User: What is the target, and where does the binder sit on it?

Advisor: The target is a bacterial mobilization protein, possibly a single domain of it. The site is a long, mostly helical surface of leucines, isoleucines and aromatic residues, interspersed with arginines and lysines. All structures and binding effects described here are computed, and none is measured.

User: The target sequence is: MTKDKNSNMEKTSRKRPPKTRHIDVRFTEEHYNLIVHNARLSGRSKSTYLHDLGIGHKPSLPMTAEQEEALKGLIGARSELVYVRNALHALPQAERLKLFKRADFMERWLQGISTLIEELSRIRDKFLDML

The starting design, a 75-residue minibinder with two helices, is: FDRRLAEEVPRLIQRNLARMQRAKAILEEFARKHEAGEDDEELTLAAADALYEAAEIYDEMTTALAEYYRREREQ

This is the structural model for those sequences.
């Protein structure tokens, strides 16, 4: 019946204020039917159902392009460390000592650790920036 | 709960970074002595253990971070 536009919002802030603002949302036919169904199951109108979901939802932090890039960097560095880990898992101690005396193995391992430290530091800094 | 997770992940990363940096220091000491011809079997074994630990930390951290990012996208 009443169409409460936003013009009345300032006058009602002293107690539990009335609902004076609205949000227009479009749904596909399929999604609209799901909303109607779920509202009915909860014993609520569509408006009340959506209101309760919206104000009760705590959004998770979205994965940013920067976080995706950092994850790709970690995945890209993984092959060197996985190679070393698998070689170490497969060998008795005497053979591990032989492997460690190869300069190409040591170089790959130091490179892999350094890359991992850099990528983990980047990811840590991005999380701290989100705080 | 995402706010708590966002605070806890950097701390977990920082603790594992400290472990990784110690592992790197052991490997750098081994590499320096090996280049100088001063082989030390105990240091060599410590370097192998440091590599193993670093690879395990890396595998665990990449798995956990990939899972965290995947769940964030499914919201």
């Amino acid at each position: 019946m009443t169409k409460d536009k936003n013009s009345n919002m300032e006058k009602t802030s002293r107690k539990r204020p009335p609902k004076t603002r609205h949000i227009d949302v479009r749904f596909t036919e399929e999604h609209y039917n799901l909303i109607v169904h779920n509202a009915r199951l909860s014993g609520r109108s569509k408006s009340t159902y959506l209101h309760d979901l919206g104000i009760g939802h705590k959004p998770s932090l979205p994965m940013t392009a920067e976080q995706e890039e950092a994850l790709k960097g970690l995945i890209g560095a993984r092959s060197e460390l996985v190679y070393v880990r698998n070689a170490l898992h497969a060998l008795p101690q005497a053979e591990r000592l032989k492997l460690f005396k190869r300069a190409d193995f040591m170089e790959r391992w130091l490179q892999g650790i350094s890359t991992l430290i850099e990528e983990l530091s980047r990811i840590r800094d991005k999380f701290l920036d989100m705080l | 709960f995402d706010r708590r997770l966002a605070e806890e992940v950097p701390r977990l990363i920082q603790r594992n970074l400290a472990r990784m940096q110690r592992a790197k220091a052991i490997l750098e000491e081994f590499a320096r002595k090996h280049e100088a011809g001063e082989d030390d079997e105990e240091l060599t074994l410590a370097a192998a253990d440091a590599l193993y630990e670093a690879a395990e930390i890396y595998d665990e951290m990449t798995t956990a971070l990939a899972e965290y990012y995947r769940r964030e996208r499914e919201q």

Each variant is compared with the template, the best design so far. How does K24I with E56Y fare?

Advisor: The calculation disfavors the pair. In the template, binder Lys24 on the first helix lies against target Ile113 and Ile117 and hydrogen-bonds to Ser114, while binder Glu56 on the second helix grazes target Arg85. Isoleucine cannot make that hydrogen bond, but the variant has no reliable placement on the target, and either mutation could be responsible.

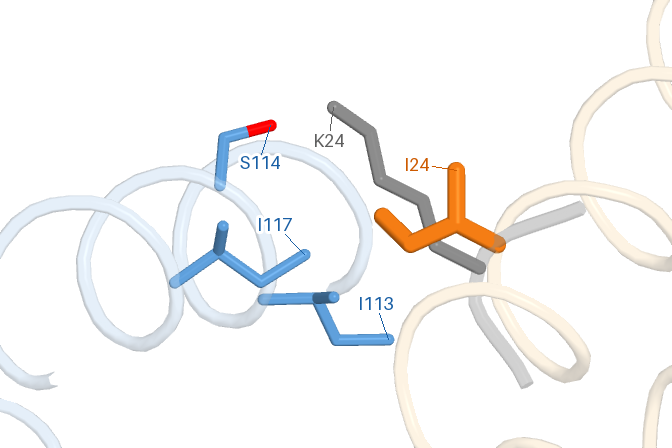
K24I beside target Ile113, Ser114 and Ile117, with the old side chain gray, the new one orange and the target's residues blue. These views use one predicted model apiece and draw its polar contacts as dashes; a bond that most other predictions lack is treated as absent in the text.

User: What about L27Y, further along the first helix?

Advisor: The calculation is indifferent, so the template stays. Binder Leu27 touches target Trp109 and Ile113. Tyrosine keeps Trp109, trades Ile113 for Phe100, Met106 and Leu110, and hydrogen-bonds to the Phe100 backbone. Elsewhere, binder Glu72 loses its hydrogen bond to target Ser60, so gains and losses may cancel.

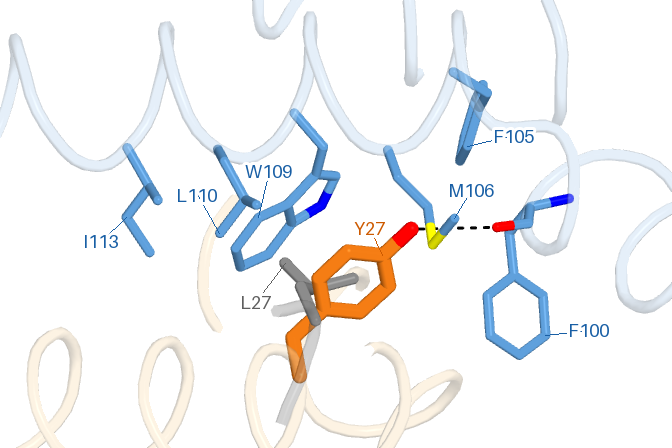
L27Y among target Phe100, Met106, Trp109, Leu110 and Ile113.

User: And D39G, in the loop between the helices?

Advisor: It is disfavored. Binder Asp39 only brushes target Lys101, yet the glycine variant cannot be placed with confidence. So faint a contact explains little, though removing the negative charge or loosening the loop might matter.

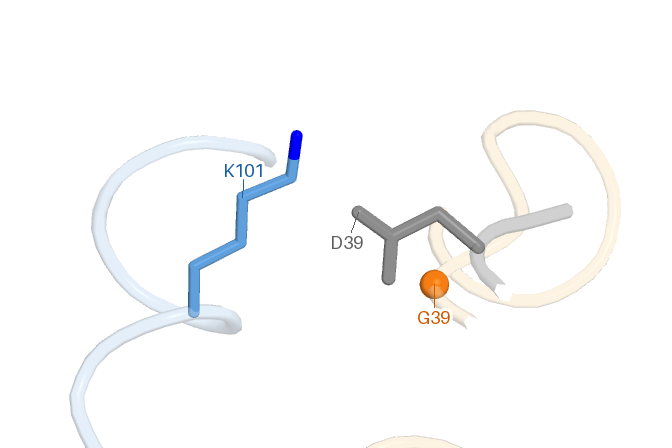
D39G near target Lys101, with the variant laid onto the template's pose.

User: What does M20K do?

Advisor: The calculation disfavors it. Binder Met20, on the first helix, rests among target Ile113, Leu116 and Ile117, and with lysine no dependable complex emerges. The likely cost is burying a charge in a hydrophobic patch.

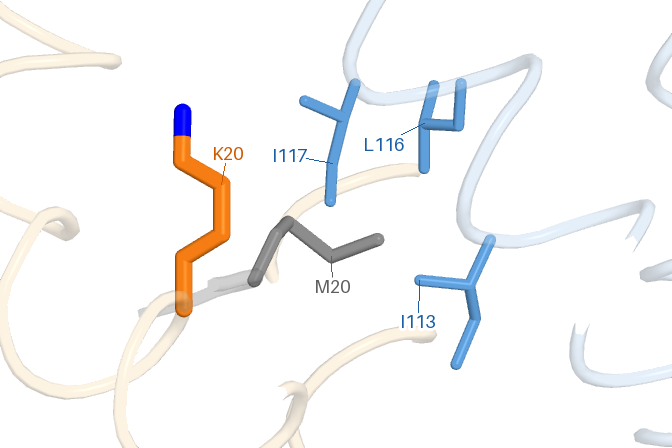
M20K superimposed on the template's pose, beside target Ile113, Leu116 and Ile117.

User: How about L51F, on the second helix?

Advisor: It comes out level with the template and is not kept. Binder Leu51 meets target Val84, Leu88, Phe100, Phe105 and Trp109. Phenylalanine holds most of these, exchanging Phe105 for Arg85, which suggests that this pocket accepts either hydrophobic shape.

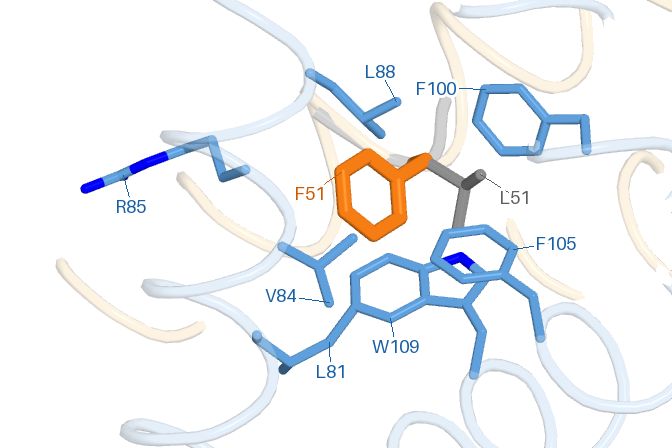
L51F with target Val84, Arg85, Leu88, Phe100, Phe105 and Trp109.

User: What happens with I13Y?

Advisor: This variant is disfavored. Binder Ile13, on the first helix, fits against target Leu120, Ile123 and Arg124, whereas tyrosine leaves the binder's position uncertain. Its long, polar-tipped ring probably suits that space poorly.

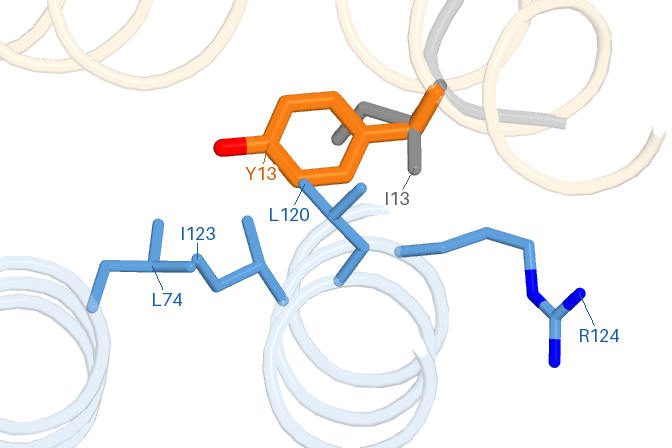
I13Y overlaid on the template's pose, with target Leu74, Leu120, Ile123 and Arg124.

User: What if K24I is paired with D2R?

Advisor: The combination is disfavored by the calculation. Binder Asp2, near the start of the chain, has no steady target contact, while Lys24 has its contacts around target Ser114. The variant yields no trustworthy pose. K24I is the natural suspect, being common to both disfavored pairs, but neither pair isolates it.

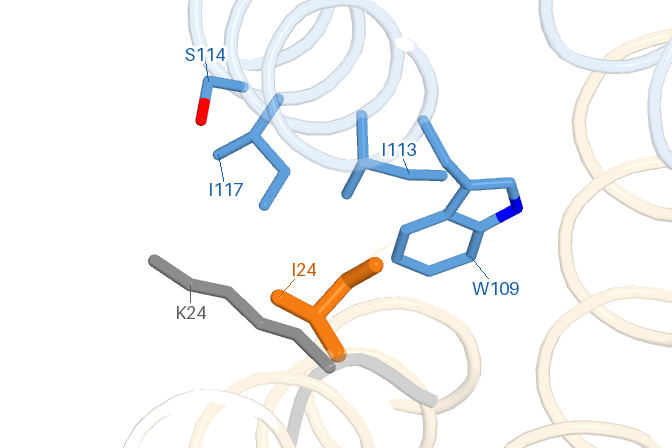
K24I with target Trp109, Ile113, Ser114 and Ile117.

User: How does Y58S fare?

Advisor: The calculation strongly favors it, and it becomes the template. Binder Tyr58, on the second helix, contacts target Leu74, Arg78, Leu81 and Leu116, with hydrogen bonds to the backbones of the first two. Serine touches only Arg78 and Leu116. Its neighbors gain, however: binder Ala55 reaches target Leu81, binder Glu56 forms a salt bridge with target Arg85, and binder Thr62 shifts from target Leu74 to Arg78.

Removing the bulky ring plausibly lets the helix settle better. The predicted gain comes even though binder Lys24 loses its hydrogen bond to target Ser114, so that bond appears dispensable.

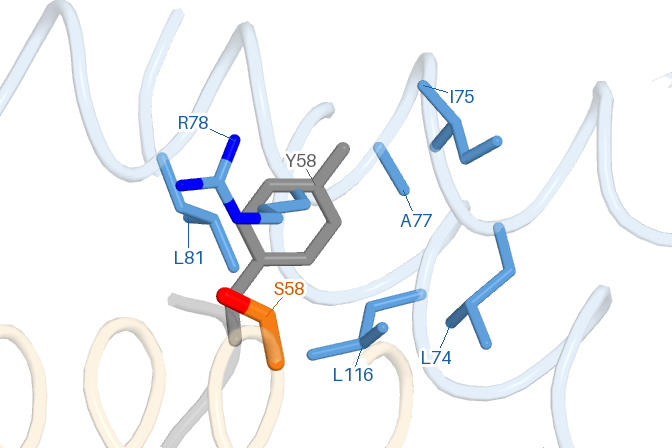
Y58S facing target Leu74, Arg78, Leu81 and Leu116.

User: What about V9M together with P10L?

Advisor: The pair is favored, and both mutations join the template. Binder Val9 and Pro10, early in the first helix, touch target Phe127, with the proline also meeting Leu128. Met9 and Leu10 preserve these contacts, and the leucine adds target Leu131. Binder Phe1 and Ala6 also reach that residue. Replacing proline may steady the helix while extending its hydrophobic face, but the credit cannot be divided between the mutations.

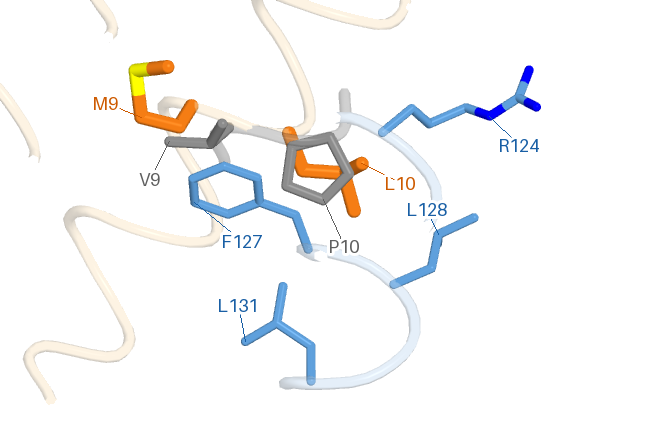
V9M and P10L beside target Arg124, Phe127, Leu128 and Leu131.

User: And E7A, close by?

Advisor: It is neither favored nor disfavored, so the template stands. Binder Glu7 leans on target Leu131, which alanine hardly reaches, and binder Phe1 loses its contact there too. Those particular contacts seem to contribute little.

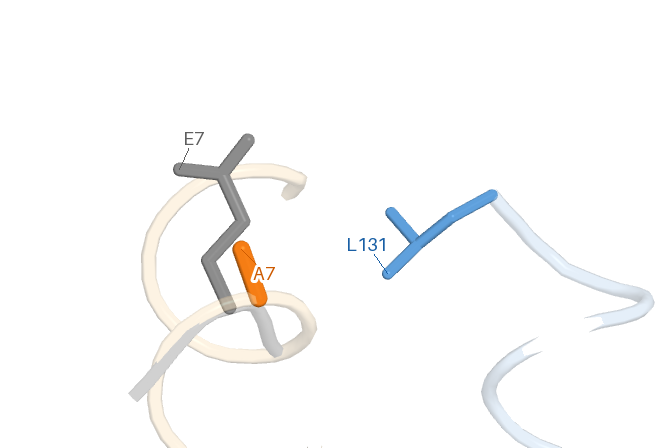
E7A next to target Leu131.

User: What does A31S do?

Advisor: The calculation disfavors it. Binder Ala31, on the first helix, skims target Met106, Trp109 and Leu110, and serine still skims Met106 and Leu110. The contacts hardly explain the result, although a hydroxyl may be unwelcome in such nonpolar surroundings.

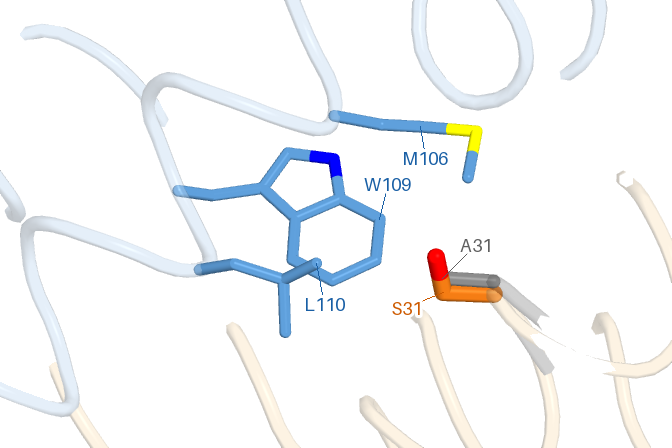
A31S near target Met106, Trp109 and Leu110.

User: How about F30V, one residue earlier?

Advisor: That is disfavored too. Binder Phe30 spans target Phe100, Lys101, Met106 and Trp109, while valine reaches only Phe100 and Met106. Despite some new contacts elsewhere, binder Leu51 loses target Phe100, and binder Asp59 loses its salt bridge to target Arg85. Valine is probably too small to fill the space.

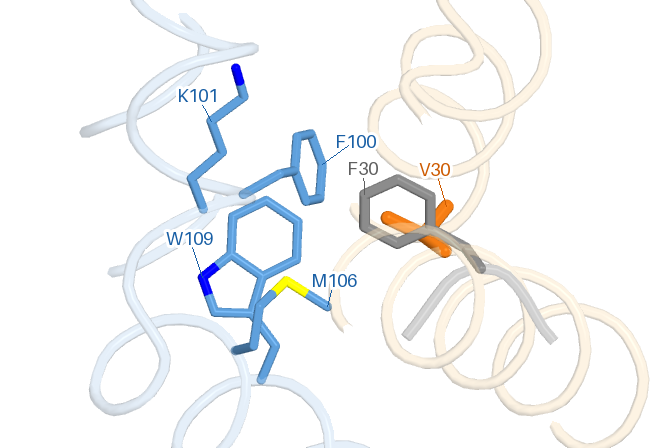
F30V against target Phe100, Lys101, Met106 and Trp109.

User: And F30W?

Advisor: Tryptophan is strongly disfavored by the calculation. It retains the phenylalanine's contacts with target Phe100, Lys101 and Met106 but misses Trp109, as binder Leu27 now does too. With both a smaller and a larger residue losing that contact, the position seems to need phenylalanine's particular shape.

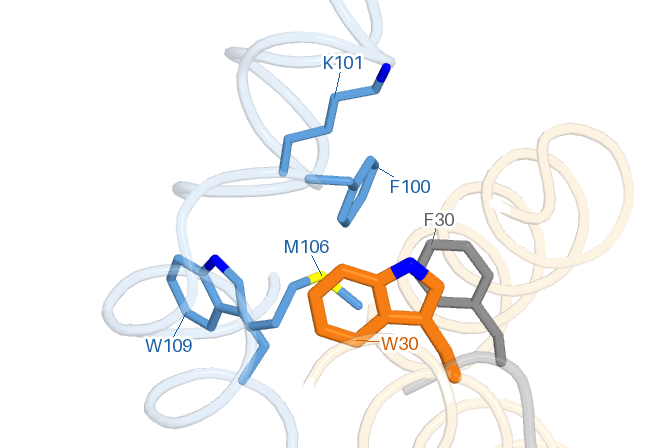
F30W against target Phe100, Lys101, Met106 and Trp109.

User: Back in the loop, what comes of D39E?

Advisor: The outcome is essentially unchanged, and aspartate stays. In the current template, binder Asp39 forms a salt bridge with target Lys101, and glutamate does the same. Set beside the glycine result, this suggests that an acidic side chain of either length serves.

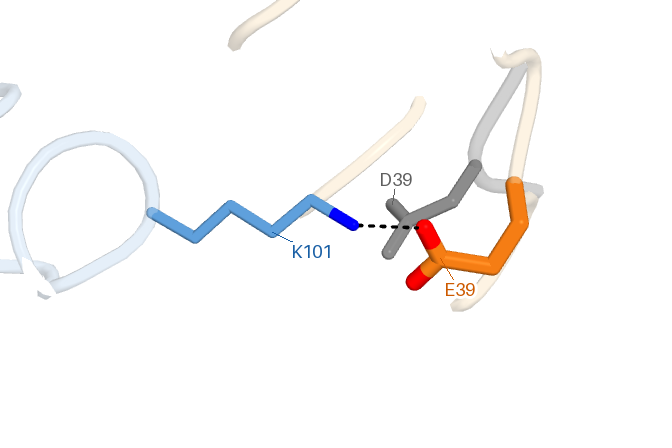
D39E beside target Lys101.

User: What about H34Y with Y52L?

Advisor: The calculation disfavors this pair by a wide margin. Binder His34 touches target Lys101 and Met106 and hydrogen-bonds to the Lys101 backbone; tyrosine keeps the contacts without the bond. On the second helix, binder residue 52 meets target Arg85 and His89 as either tyrosine or leucine. These modest changes do not account for so large a drop, and neither mutation can be singled out.

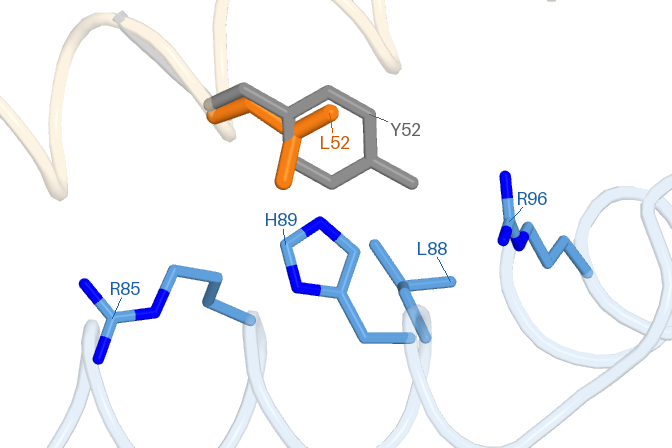
Y52L with target Arg85, Leu88, His89 and Arg96.

User: How does A48I fare?

Advisor: It is favored by the calculation and enters the template. Binder Ala48, on the second helix, scarcely reaches target Phe100, whereas isoleucine rests against both Phe100 and Arg96. Binder Glu41 and Leu45 also gain target Leu97, and binder Thr44 gains target Lys101. The larger hydrophobic side chain probably fills a gap, outweighing the loss of binder His34's hydrogen bond.

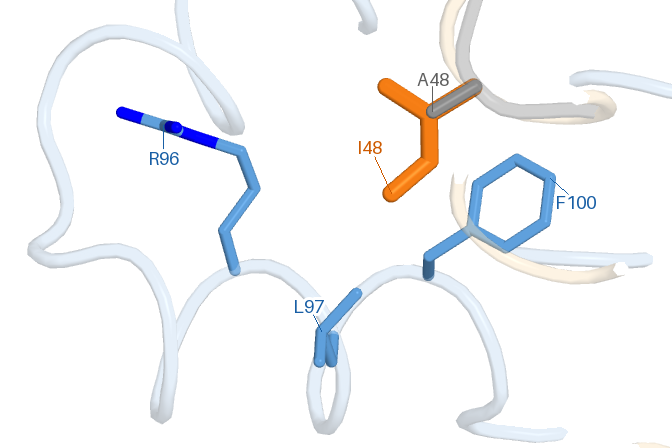
A48I near target Arg96, Leu97 and Phe100.

User: What happens with A55Y?

Advisor: The calculation shows no preference, so alanine remains. Binder Ala55 touches target Leu81 and Arg85, and tyrosine adds Arg78 and Val82, while binder Leu17 loses target Ile117. There appears to be room for a ring, but more contact does not by itself improve predicted binding.

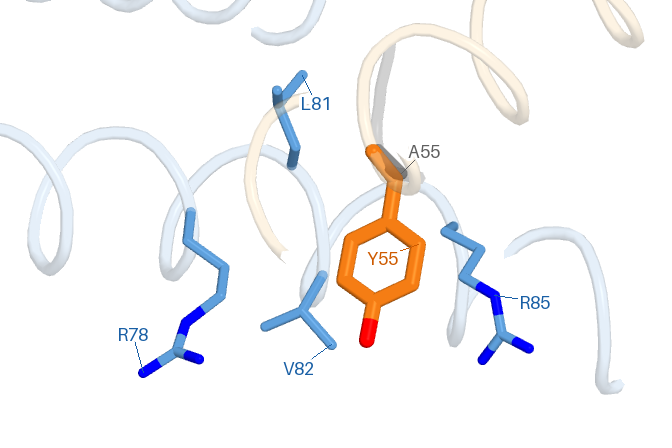
A55Y among target Arg78, Leu81, Val82 and Arg85.

User: Which design is best overall?

Advisor: The one carrying V9M, P10L, A48I and Y58S, which is strongly favored over the start and has a confidently predicted interface. Its sequence is: FDRRLAEEMLRLIQRNLARMQRAKAILEEFARKHEAGEDDEELTLAAIDALYEAAEISDEMTTALAEYYRREREQ

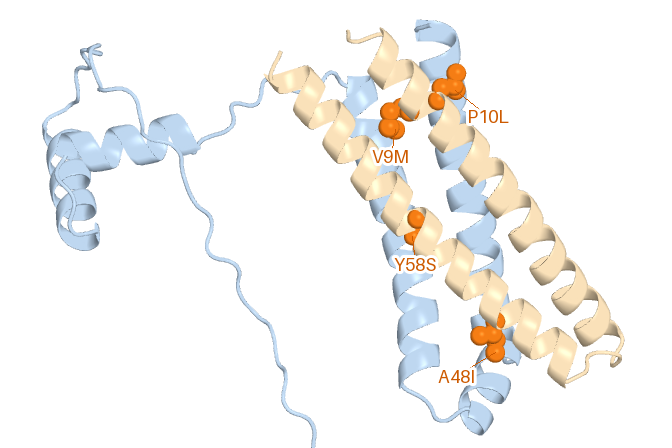
The whole final complex, with the target pale blue, the binder pale orange and the side chains that differ from the start as orange spheres.

User: So what does this target want from a binder?

Advisor: The predictions favor a long hydrophobic face with carefully sized side chains. On the binder's first helix, that means Met9 and Leu10 together by target Phe127, Ile13 against target Ile123, and the uncharged Met20 against target Ile113 and Ile117. Around target Phe100 and Trp109, they favor phenylalanine at binder position 30, isoleucine over alanine at 48, and leucine or phenylalanine at 51.

Facing target Arg78, a small serine at binder position 58 is much preferred to tyrosine. Acidic residues complement the site's positive charges in the model, with binder Asp59 pairing with target Arg78 and Arg85, and aspartate or glutamate at binder position 39 pairing with target Lys101.

In the binder, the predictions argue against tyrosine at 13, lysine at 20, valine or tryptophan at 30, serine at 31 and glycine at 39. They also lean toward keeping Lys24, His34 and Tyr52, though that evidence comes only from paired mutations.